# Mutational analysis of an antibody Fv against an NAD(P)-binding domain-containing protein

Target, an NAD(P)-binding domain-containing protein from flowering plants (possibly a single domain of it): MSGKVVCVTGASGYIASWLVKLLLQKGYAVKGSVRDPEEPKKTEHLRQLEGANERLHLLKGNLLEGFI

Starting Fv: VH: QVQLVESGGNVVQPGRSLRLSCTASGFTFSRYDMHWVRQAPDKGLEWVAIILYDGSVQFYADSVKGRFTISRDNSKDTLYLQMNSLRAEDTAVYYCAKQDDYEDDEEPEYVWGQGTTVTVSS VL: DIQMTQSPSTLSASVGDRVTITCRASQSIYSRLAWYQQKPGKAPKLLIYKASSLLSGVPSRFSGSGSGTEFTLTISGLQPDDFATYYCQQLHDGLTFGQGTKVEIK

Here is the predicted structure of the unmutated complex.
Amino acid sequence: MSGKVVCVTGASGYIASWLVKLLLQKGYAVKGSVRDPEEPKKTEHLRQLEGANERLHLLKGNLLEGFI
Amino acid sequence: QVQLVESGGNVVQPGRSLRLSCTASGFTFSRYDMHWVRQAPDKGLEWVAIILYDGSVQFYADSVKGRFTISRDNSKDTLYLQMNSLRAEDTAVYYCAKQDDYEDDEEPEYVWGQGTTVTVSS
Amino acid sequence: DIQMTQSPSTLSASVGDRVTITCRASQSIYSRLAWYQQKPGKAPKLLIYKASSLLSGVPSRFSGSGSGTEFTLTISGLQPDDFATYYCQQLHDGLTFGQGTKVEIK
Repeated sequence: MSGKVVCVTGASGYIASWLVKLLLQKGYAVKGSVRDPEEPKKTEHLRQLEGANERLHLLKGNLLEGFI
Repeated sequence: QVQLVESGGNVVQPGRSLRLSCTASGFTFSRYDMHWVRQAPDKGLEWVAIILYDGSVQFYADSVKGRFTISRDNSKDTLYLQMNSLRAEDTAVYYCAKQDDYEDDEEPEYVWGQGTTVTVSS
Repeated sequence: DIQMTQSPSTLSASVGDRVTITCRASQSIYSRLAWYQQKPGKAPKLLIYKASSLLSGVPSRFSGSGSGTEFTLTISGLQPDDFATYYCQQLHDGLTFGQGTKVEIK
């Protein structure tokens, strides 16, 4: 699994945040899109996930579009 | 306008295999993660599997791990479920579902197909 | 593997009634719970997400409450269109559904 980076759109969303959790648990690095990566209310639940400090990278909405 | 149409459901004996298809239209298929969910008459709804937008990663319910394989062909806008070693308890209507978490603060939207029926009986 | 237990399994009610459906999770799922409505021959339809947030277009007579392990769907002033089966789904770990509650005409 080269790179081990996975993209998740709408990462703070209901099902998407569960998916981020699973991917981090499996050891993947995750690039997740959110509307505002700097808004704690919308991102705190993601940043608290196990592995997130090292492997979760939150990007502003349209920036992730370029990787897909 | 978003449409998902499942096919491939059939009546089969235990131990046999089936492949389900789900054809998508009305959206850019390759941008969305896709699910299979099944509904048995006596057990209700059960999530089965997810595959990511690019097909790179899959997760399965414990009840189907090792027997079912989810896959997709983004050039054909089609999702698949390969079901091997079928058991009576796999009898269900199988739905494909589009995951649609567009943005923060937006309401989630899940689009379901109409289902295809798999019956596993002697 | 979080188990979701719905009660009751079947509920008989009349138009205009207030009905309450309960889901209990085997461990805390915080507010990561959705409610679905399903009519015969149709796929499930999302009503409520995040335990209490009503999806646009869903009538205001539907409401959800709860957090942690106990959750409630309430229909205030039941209408003929509301006779259906209702499912909860947890989205904390494994996407598990409750077994359903059928709401029938009394």

The site centred on the target helix carrying Tyr14, Ile15, Trp18, Leu19, Leu22 and Leu23. Heavy-chain CDR-H2 covered its hydrophobic face and a neighbouring strand, CDR-H3 reached Ile15 and the basic residues Arg35 and Lys42, and the light chain met Tyr14, Ile15 and Trp18. Residues are numbered sequentially along each chain.

All structures and binding outcomes were computed, and none was measured experimentally. Each variant was compared with the parent sequence, the best design up to that point, and mutations were carried forward only where stated.

## Heavy-chain Tyr102→His

The Tyr102→His variant's predicted grip was about as tight as the parent's. The tyrosine had no steady target contact, and histidine only grazed target Gly13, so little was apparently at stake. Light-chain Arg32 lost contact with target Tyr14 at no evident cost.

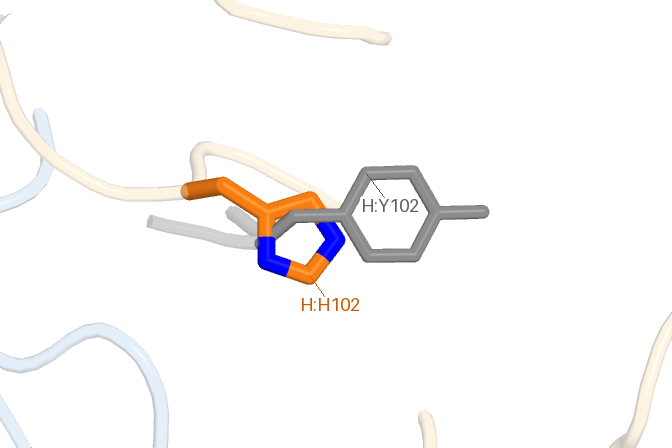
Heavy-chain Tyr102→His, with the old side chain gray and the new one orange; target residues, blue in the close-ups, were too distant to draw here. The close-ups each come from a single predicted structure, whose polar contacts are dashed; the text goes by what most predictions agree on, which may be fewer bonds.

## Heavy-chain Tyr53→Leu + Val57→Met + Asp101→His + light-chain Leu95→Phe

This combination was predicted to leave the Fv far less able to bind, and it could not be placed reliably on the target. Tyr53 had contacted target Cys7 and Ile68, Val57 target Val6, Leu23 and Tyr28, and Leu95 target Trp18. Asp101 had hydrogen-bonded to the backbone of target Ile15 and Ala16. With all of these disturbed together, no single mutation could be blamed.

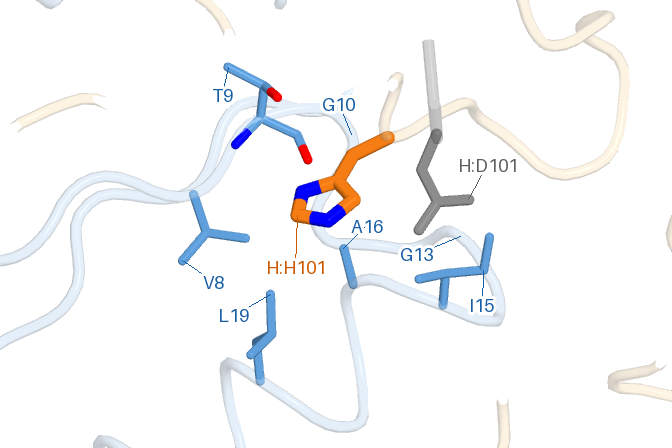
Heavy-chain Asp101→His, with target residues including Gly13, Ile15 and Ala16.

## Heavy-chain Ile50→Phe

With Ile50→Phe, the modelled result was a loss of binding. Both side chains lay against target Trp18 and Leu19, but heavy-chain Leu52 lost its contact with Leu19. The larger ring may have crowded an already filled space.

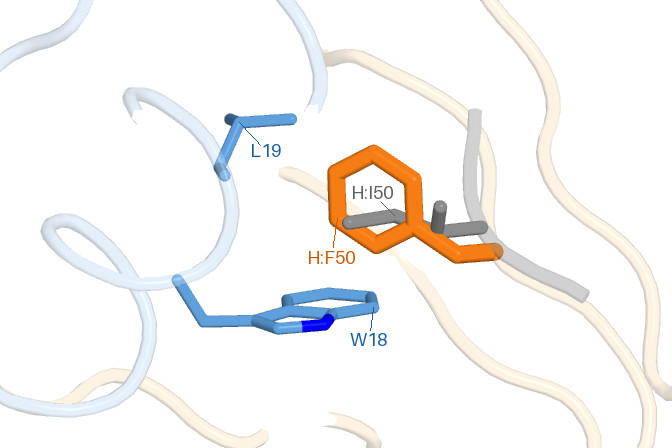
Heavy-chain Ile50→Phe beside target Trp18 and Leu19.

## Heavy-chain Asp33→Leu + His35→Tyr + light-chain Gly94→His + Leu95→Lys

These substitutions greatly reduced predicted affinity and left the binding mode uncertain. Asp33, His35 and Gly94 had only brushed target Leu19, Ile15 and Trp18, respectively, while Leu95 rested on Trp18. Added bulk or a charge against this hydrophobic face could have been responsible, but neither was tested alone.

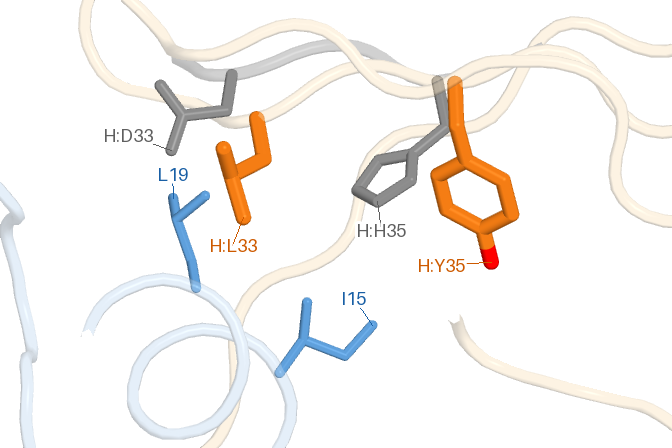
Heavy-chain Asp33→Leu + His35→Tyr laid onto the parent's pose, near target Ile15 and Leu19.

## Heavy-chain Asp33→Thr + Phe59→Arg + Asp104→Asn + Glu106→Asp

This set sharply weakened computed affinity, and no dependable complex emerged. Phe59 had covered target Leu19, Leu22, Leu23 and Lys26, a patch chemically ill suited to arginine. Asp104 had contacted target Arg35 and Lys42, Glu106 had paired with Arg35, and Asp33 had skimmed Leu19. Loss of the aromatic ring was a plausible but unisolated cause.

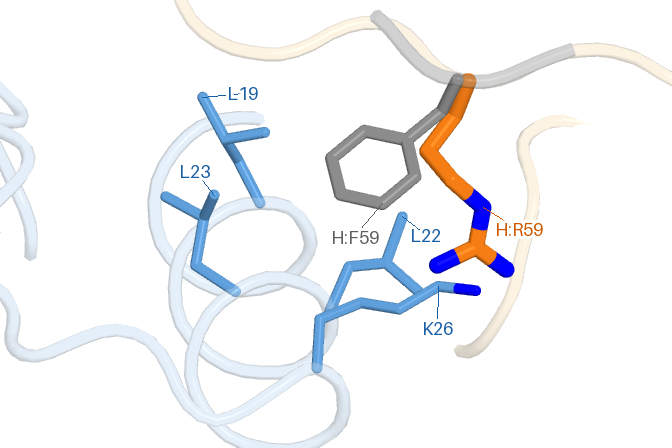
Heavy-chain Phe59→Arg laid onto the parent's pose, with target Leu19, Leu22, Leu23 and Lys26.

## Heavy-chain Asp105→Glu

The Asp105→Glu variant's modelled grip was essentially unchanged. Asp105 had formed a salt bridge with target Lys42, whereas glutamate found no steady partner. Heavy-chain Asp104 took over the bridge, suggesting that neighbouring acids could stand in for one another.

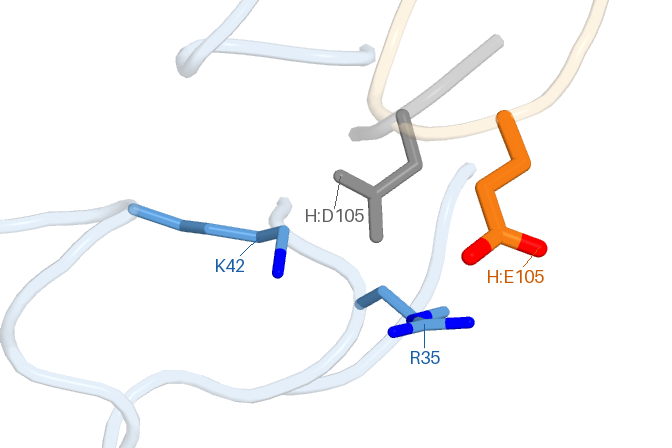
Heavy-chain Asp105→Glu near target Arg35 and Lys42.

## Heavy-chain Asp101→Ser

Asp101→Ser was expected to leave the Fv about as able to bind. Serine gave up the contact with target Gly13 and the backbone hydrogen bonds to Ile15 and Ala16, and only grazed Thr9. Although a carboxylate suits the start of a helix, it appeared dispensable, perhaps because heavy-chain Asp104 gained contact with target Tyr14.

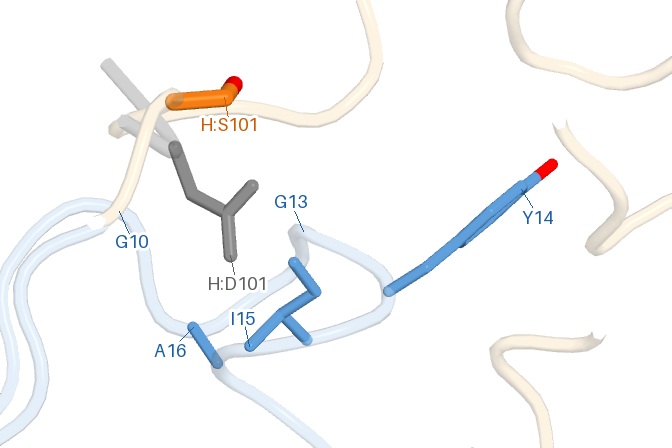
Heavy-chain Asp101→Ser, with target Gly10 and Gly13 through Ala16.

## Heavy-chain Asp104→Arg

Asp104→Arg resulted in a predicted loss of binding. Aspartate had lain against target Arg35 and Lys42, while arginine made only marginal contact with Tyr14 and Lys41. Heavy-chain Ile50 also lost contact with target Leu19. Repulsion from the basic patch was a likely explanation.

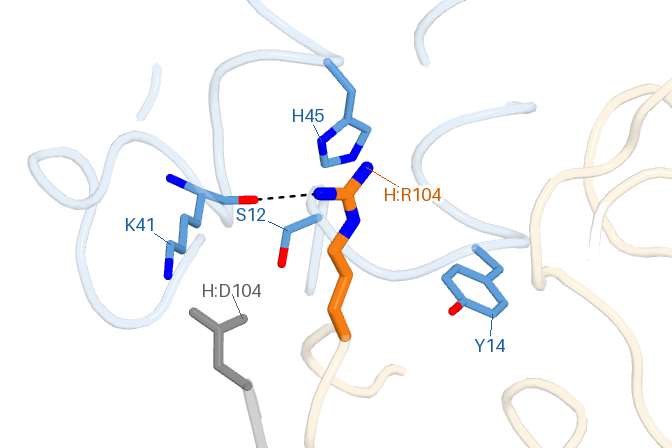
Heavy-chain Asp104→Arg, with the parent laid onto the new pose, near target Ser12, Tyr14, Lys41 and His45.

## Light-chain Arg32→Thr

The Arg32→Thr substitution was roughly neutral for predicted affinity. Threonine kept the contact with target Tyr14, which seemed to need neither a long side chain nor a positive charge here.

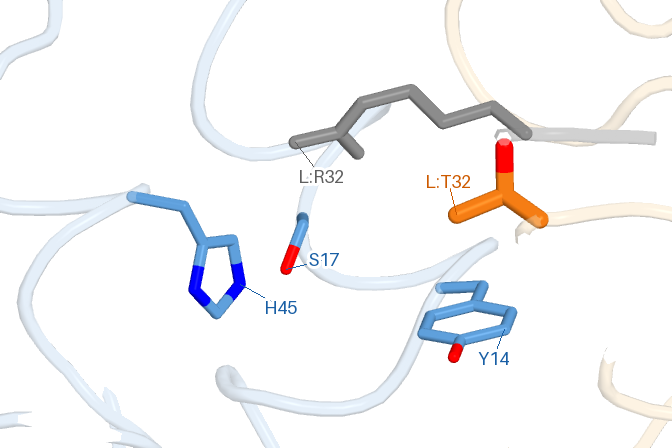
Light-chain Arg32→Thr, with target Tyr14, Ser17 and His45.

## Heavy-chain Phe59→Ser

Phe59→Ser weakened computed affinity and left the Fv without a well-defined position. A small polar side chain could hardly replace the ring spanning target Leu19, Leu22, Leu23 and Lys26. Together with the arginine-containing variant, this pointed to Phe59 as a hydrophobic anchor.

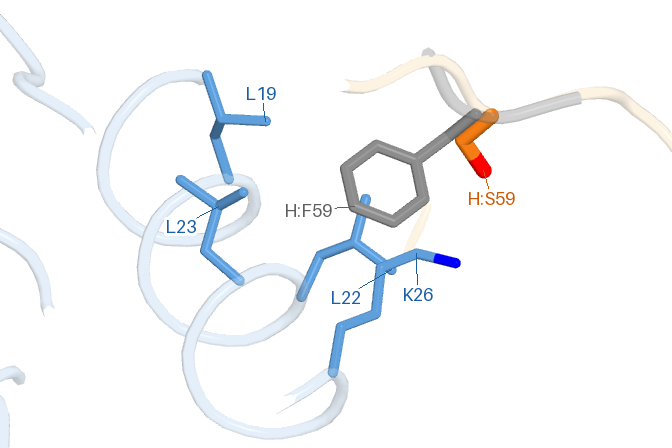
Heavy-chain Phe59→Ser, with target Leu19, Leu22, Leu23 and Lys26.

## Light-chain His92→Lys

The His92→Lys variant's predicted grip matched the parent's closely. Histidine had brushed target Trp18 and Lys21, and lysine brushed only Trp18, consistent with a tolerant position at the rim.

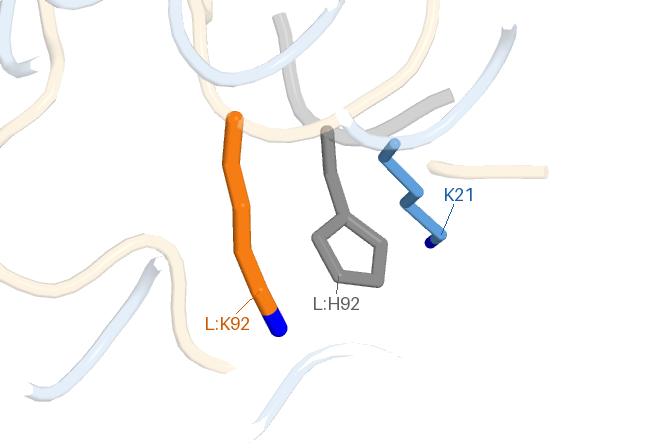
Light-chain His92→Lys near target Lys21.

## Heavy-chain Asp101→Met

Asp101→Met was expected to leave binding much as it was. Methionine traded the aspartate's hydrogen bonds for glancing contacts with target Thr9, Gly10 and Leu64, and heavy-chain Asp104 again reached target Tyr14. As with serine, the carboxylate proved replaceable in the model.

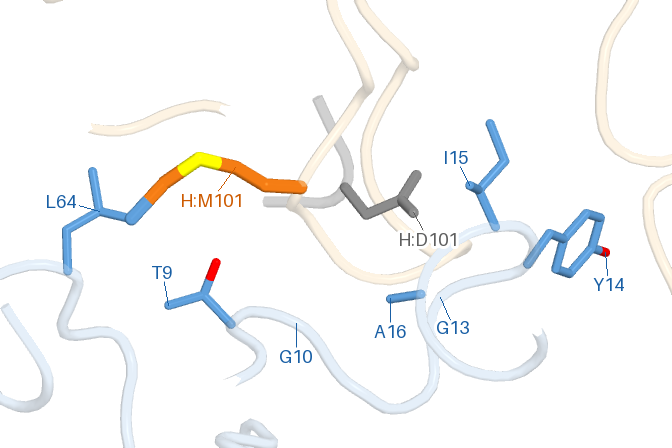
Heavy-chain Asp101→Met, with target residues including Thr9, Gly10 and Leu64.

## Heavy-chain Glu106→Ser + light-chain Arg32→Tyr

With this pair, the computed result was a loss of binding. Serine gave up the salt bridge to target Arg35, while tyrosine kept the contact with target Tyr14. Heavy-chain Asp101 also lost its contact with target Gly13 and its hydrogen bond to Ile15. The missing charge may have mattered, but the added light-chain ring could not be excluded.

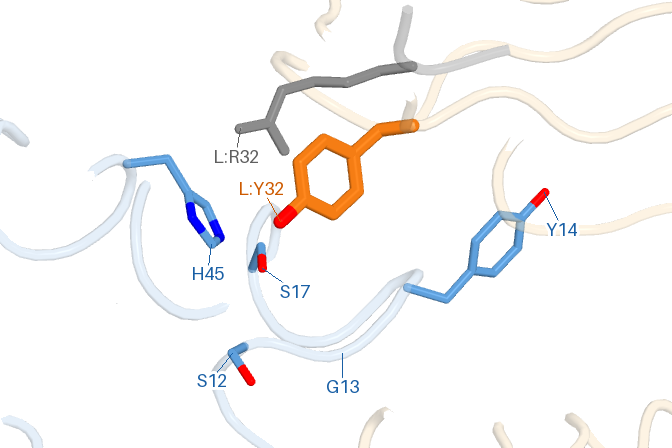
Light-chain Arg32→Tyr, with target residues including Gly13, Tyr14 and His45.

## Heavy-chain Gln99→Phe

The Gln99→Phe substitution enhanced predicted affinity and entered the parent sequence. Both residues contacted target Ile15, but a nonpolar ring probably suited that aliphatic side chain better than an amide did. Light-chain Leu95 also gained contact with Ile15, while heavy-chain Ile50 lost target Trp18.

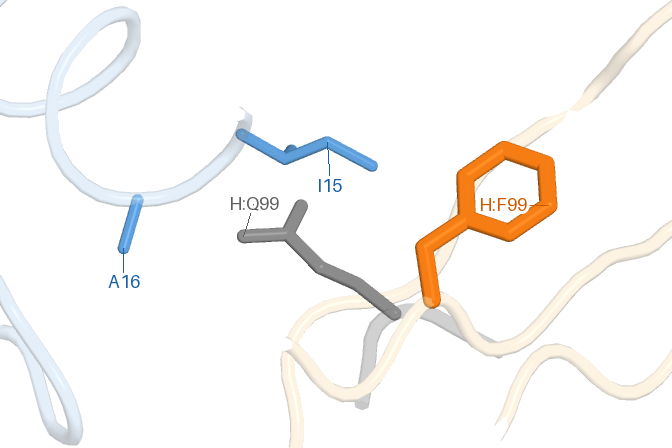
Heavy-chain Gln99→Phe beside target Ile15 and Ala16.

## Heavy-chain Tyr53→Phe + Glu106→Asp

This pair improved modelled affinity, and both mutations were carried forward. Phenylalanine kept the tyrosine's contact with target Cys7 and added Thr9, while the shorter acid preserved the salt bridge to target Arg35. Heavy-chain Val57 gained target Val6, whereas heavy-chain Leu52 lost target Val6 and Leu23, and heavy-chain Glu103 lost target Val34. Removing the hydroxyl may have let the ring settle against the strand, although the two effects were not separated.

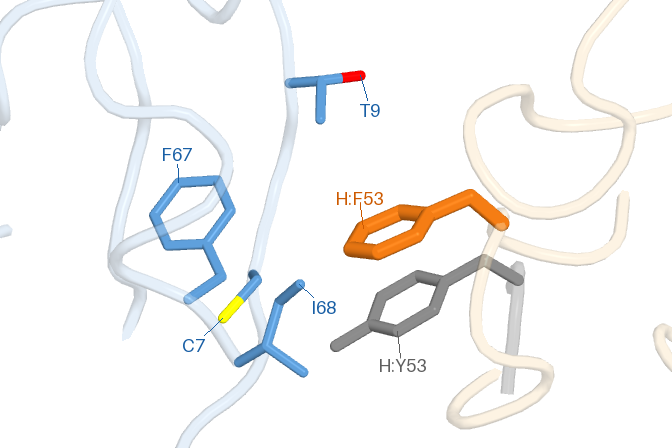
Heavy-chain Tyr53→Phe, with target Cys7, Thr9, Phe67 and Ile68.

## Heavy-chain Asp33→His + Ile50→Val + Glu103→Arg + Asp105→Asn

This variant's predicted grip was tighter, and it became the parent sequence. Where Asp33 had only skimmed target Leu19, histidine contacted Val8, Thr9 and Leu19 and hydrogen-bonded to both the backbone and side chain of Thr9. Valine retained the contact with target Leu19. Arg103 gave up a hydrogen bond to target Ser12 and merely grazed Arg35, and Asn105 lost the bridge to target Lys42.

Elsewhere, the heavy-chain Arg31 backbone bonded to target Thr9, and heavy-chain Tyr102 reached target Gly10 and Val34. Heavy-chain Leu52 and Asp101 lost packing against target Leu19 and Ile15, respectively. The network around Thr9 plausibly outweighed these losses, but no mutation could be credited individually.

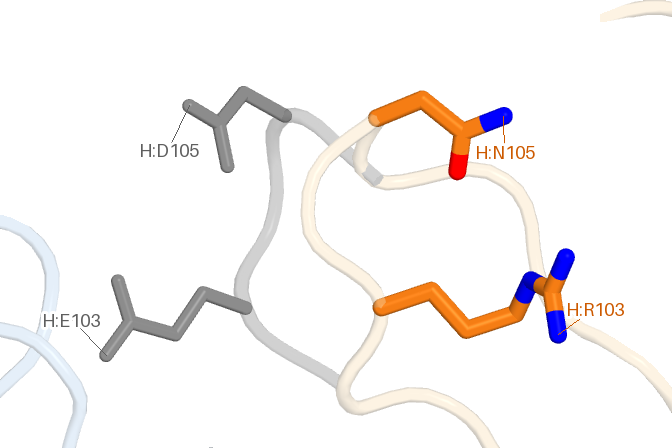
Heavy-chain Glu103→Arg + Asp105→Asn, with the parent laid onto the new pose and no target residue close enough to draw.

## Heavy-chain Arg31→Ser

Arg31→Ser was predicted to leave the Fv about as able to bind, and it was not retained. Serine kept the hydrogen bond to target Thr9 and the contacts with Leu63 and Leu64, while heavy-chain Tyr32 also reached Leu63. Because the bond came from the backbone, the side chain probably mattered little.

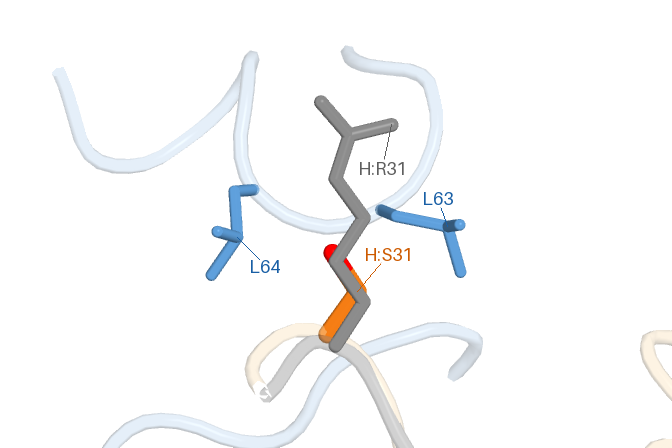
Heavy-chain Arg31→Ser beside target Leu63 and Leu64.

## Resulting design

The best design carried heavy-chain Asp33→His + Ile50→Val + Tyr53→Phe + Gln99→Phe + Glu103→Arg + Asp105→Asn + Glu106→Asp, with the light chain unchanged. It was predicted to bind far better than the starting Fv, with a confidently modelled interface in which heavy-chain Asp106 paired with target Lys42 and light-chain Asp93 with target Lys21.

Final Fv: VH: QVQLVESGGNVVQPGRSLRLSCTASGFTFSRYHMHWVRQAPDKGLEWVAVILFDGSVQFYADSVKGRFTISRDNSKDTLYLQMNSLRAEDTAVYYCAKFDDYRDNDEPEYVWGQGTTVTVSS VL: DIQMTQSPSTLSASVGDRVTITCRASQSIYSRLAWYQQKPGKAPKLLIYKASSLLSGVPSRFSGSGSGTEFTLTISGLQPDDFATYYCQQLHDGLTFGQGTKVEIK

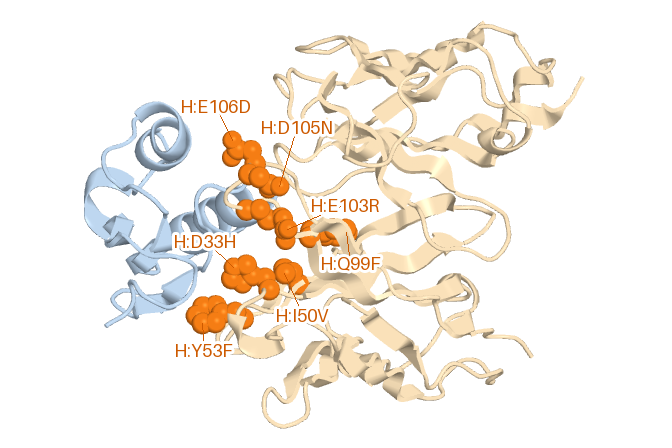
The final complex, with the target pale blue, the Fv pale orange and side chains that differ from the start as orange spheres.

## Requirements of the target

The predictions favored hydrophobic coverage of the target helix, with heavy-chain Phe59 over target Leu22 and Leu23, and heavy-chain Phe99 and light-chain Leu91 and Leu95 around target Ile15. Heavy-chain position 50 suited a compact aliphatic residue against target Leu19. Along the adjacent strand and loop, the best design placed heavy-chain Val57 on target Val6, heavy-chain Phe53 on target Cys7, and hydrogen-bonding heavy-chain His33 at target Thr9, although none was tested alone.

The models also favored acids at heavy-chain positions 104 and 106, near target Arg35 and Lys42. Heavy-chain positions 31, 101, 102 and 105 and light-chain positions 32 and 92 tolerated the single mutations tried. The changes to avoid, by prediction, were a polar residue at heavy-chain 59, a bulky ring at heavy-chain 50 and a positive charge at heavy-chain 104.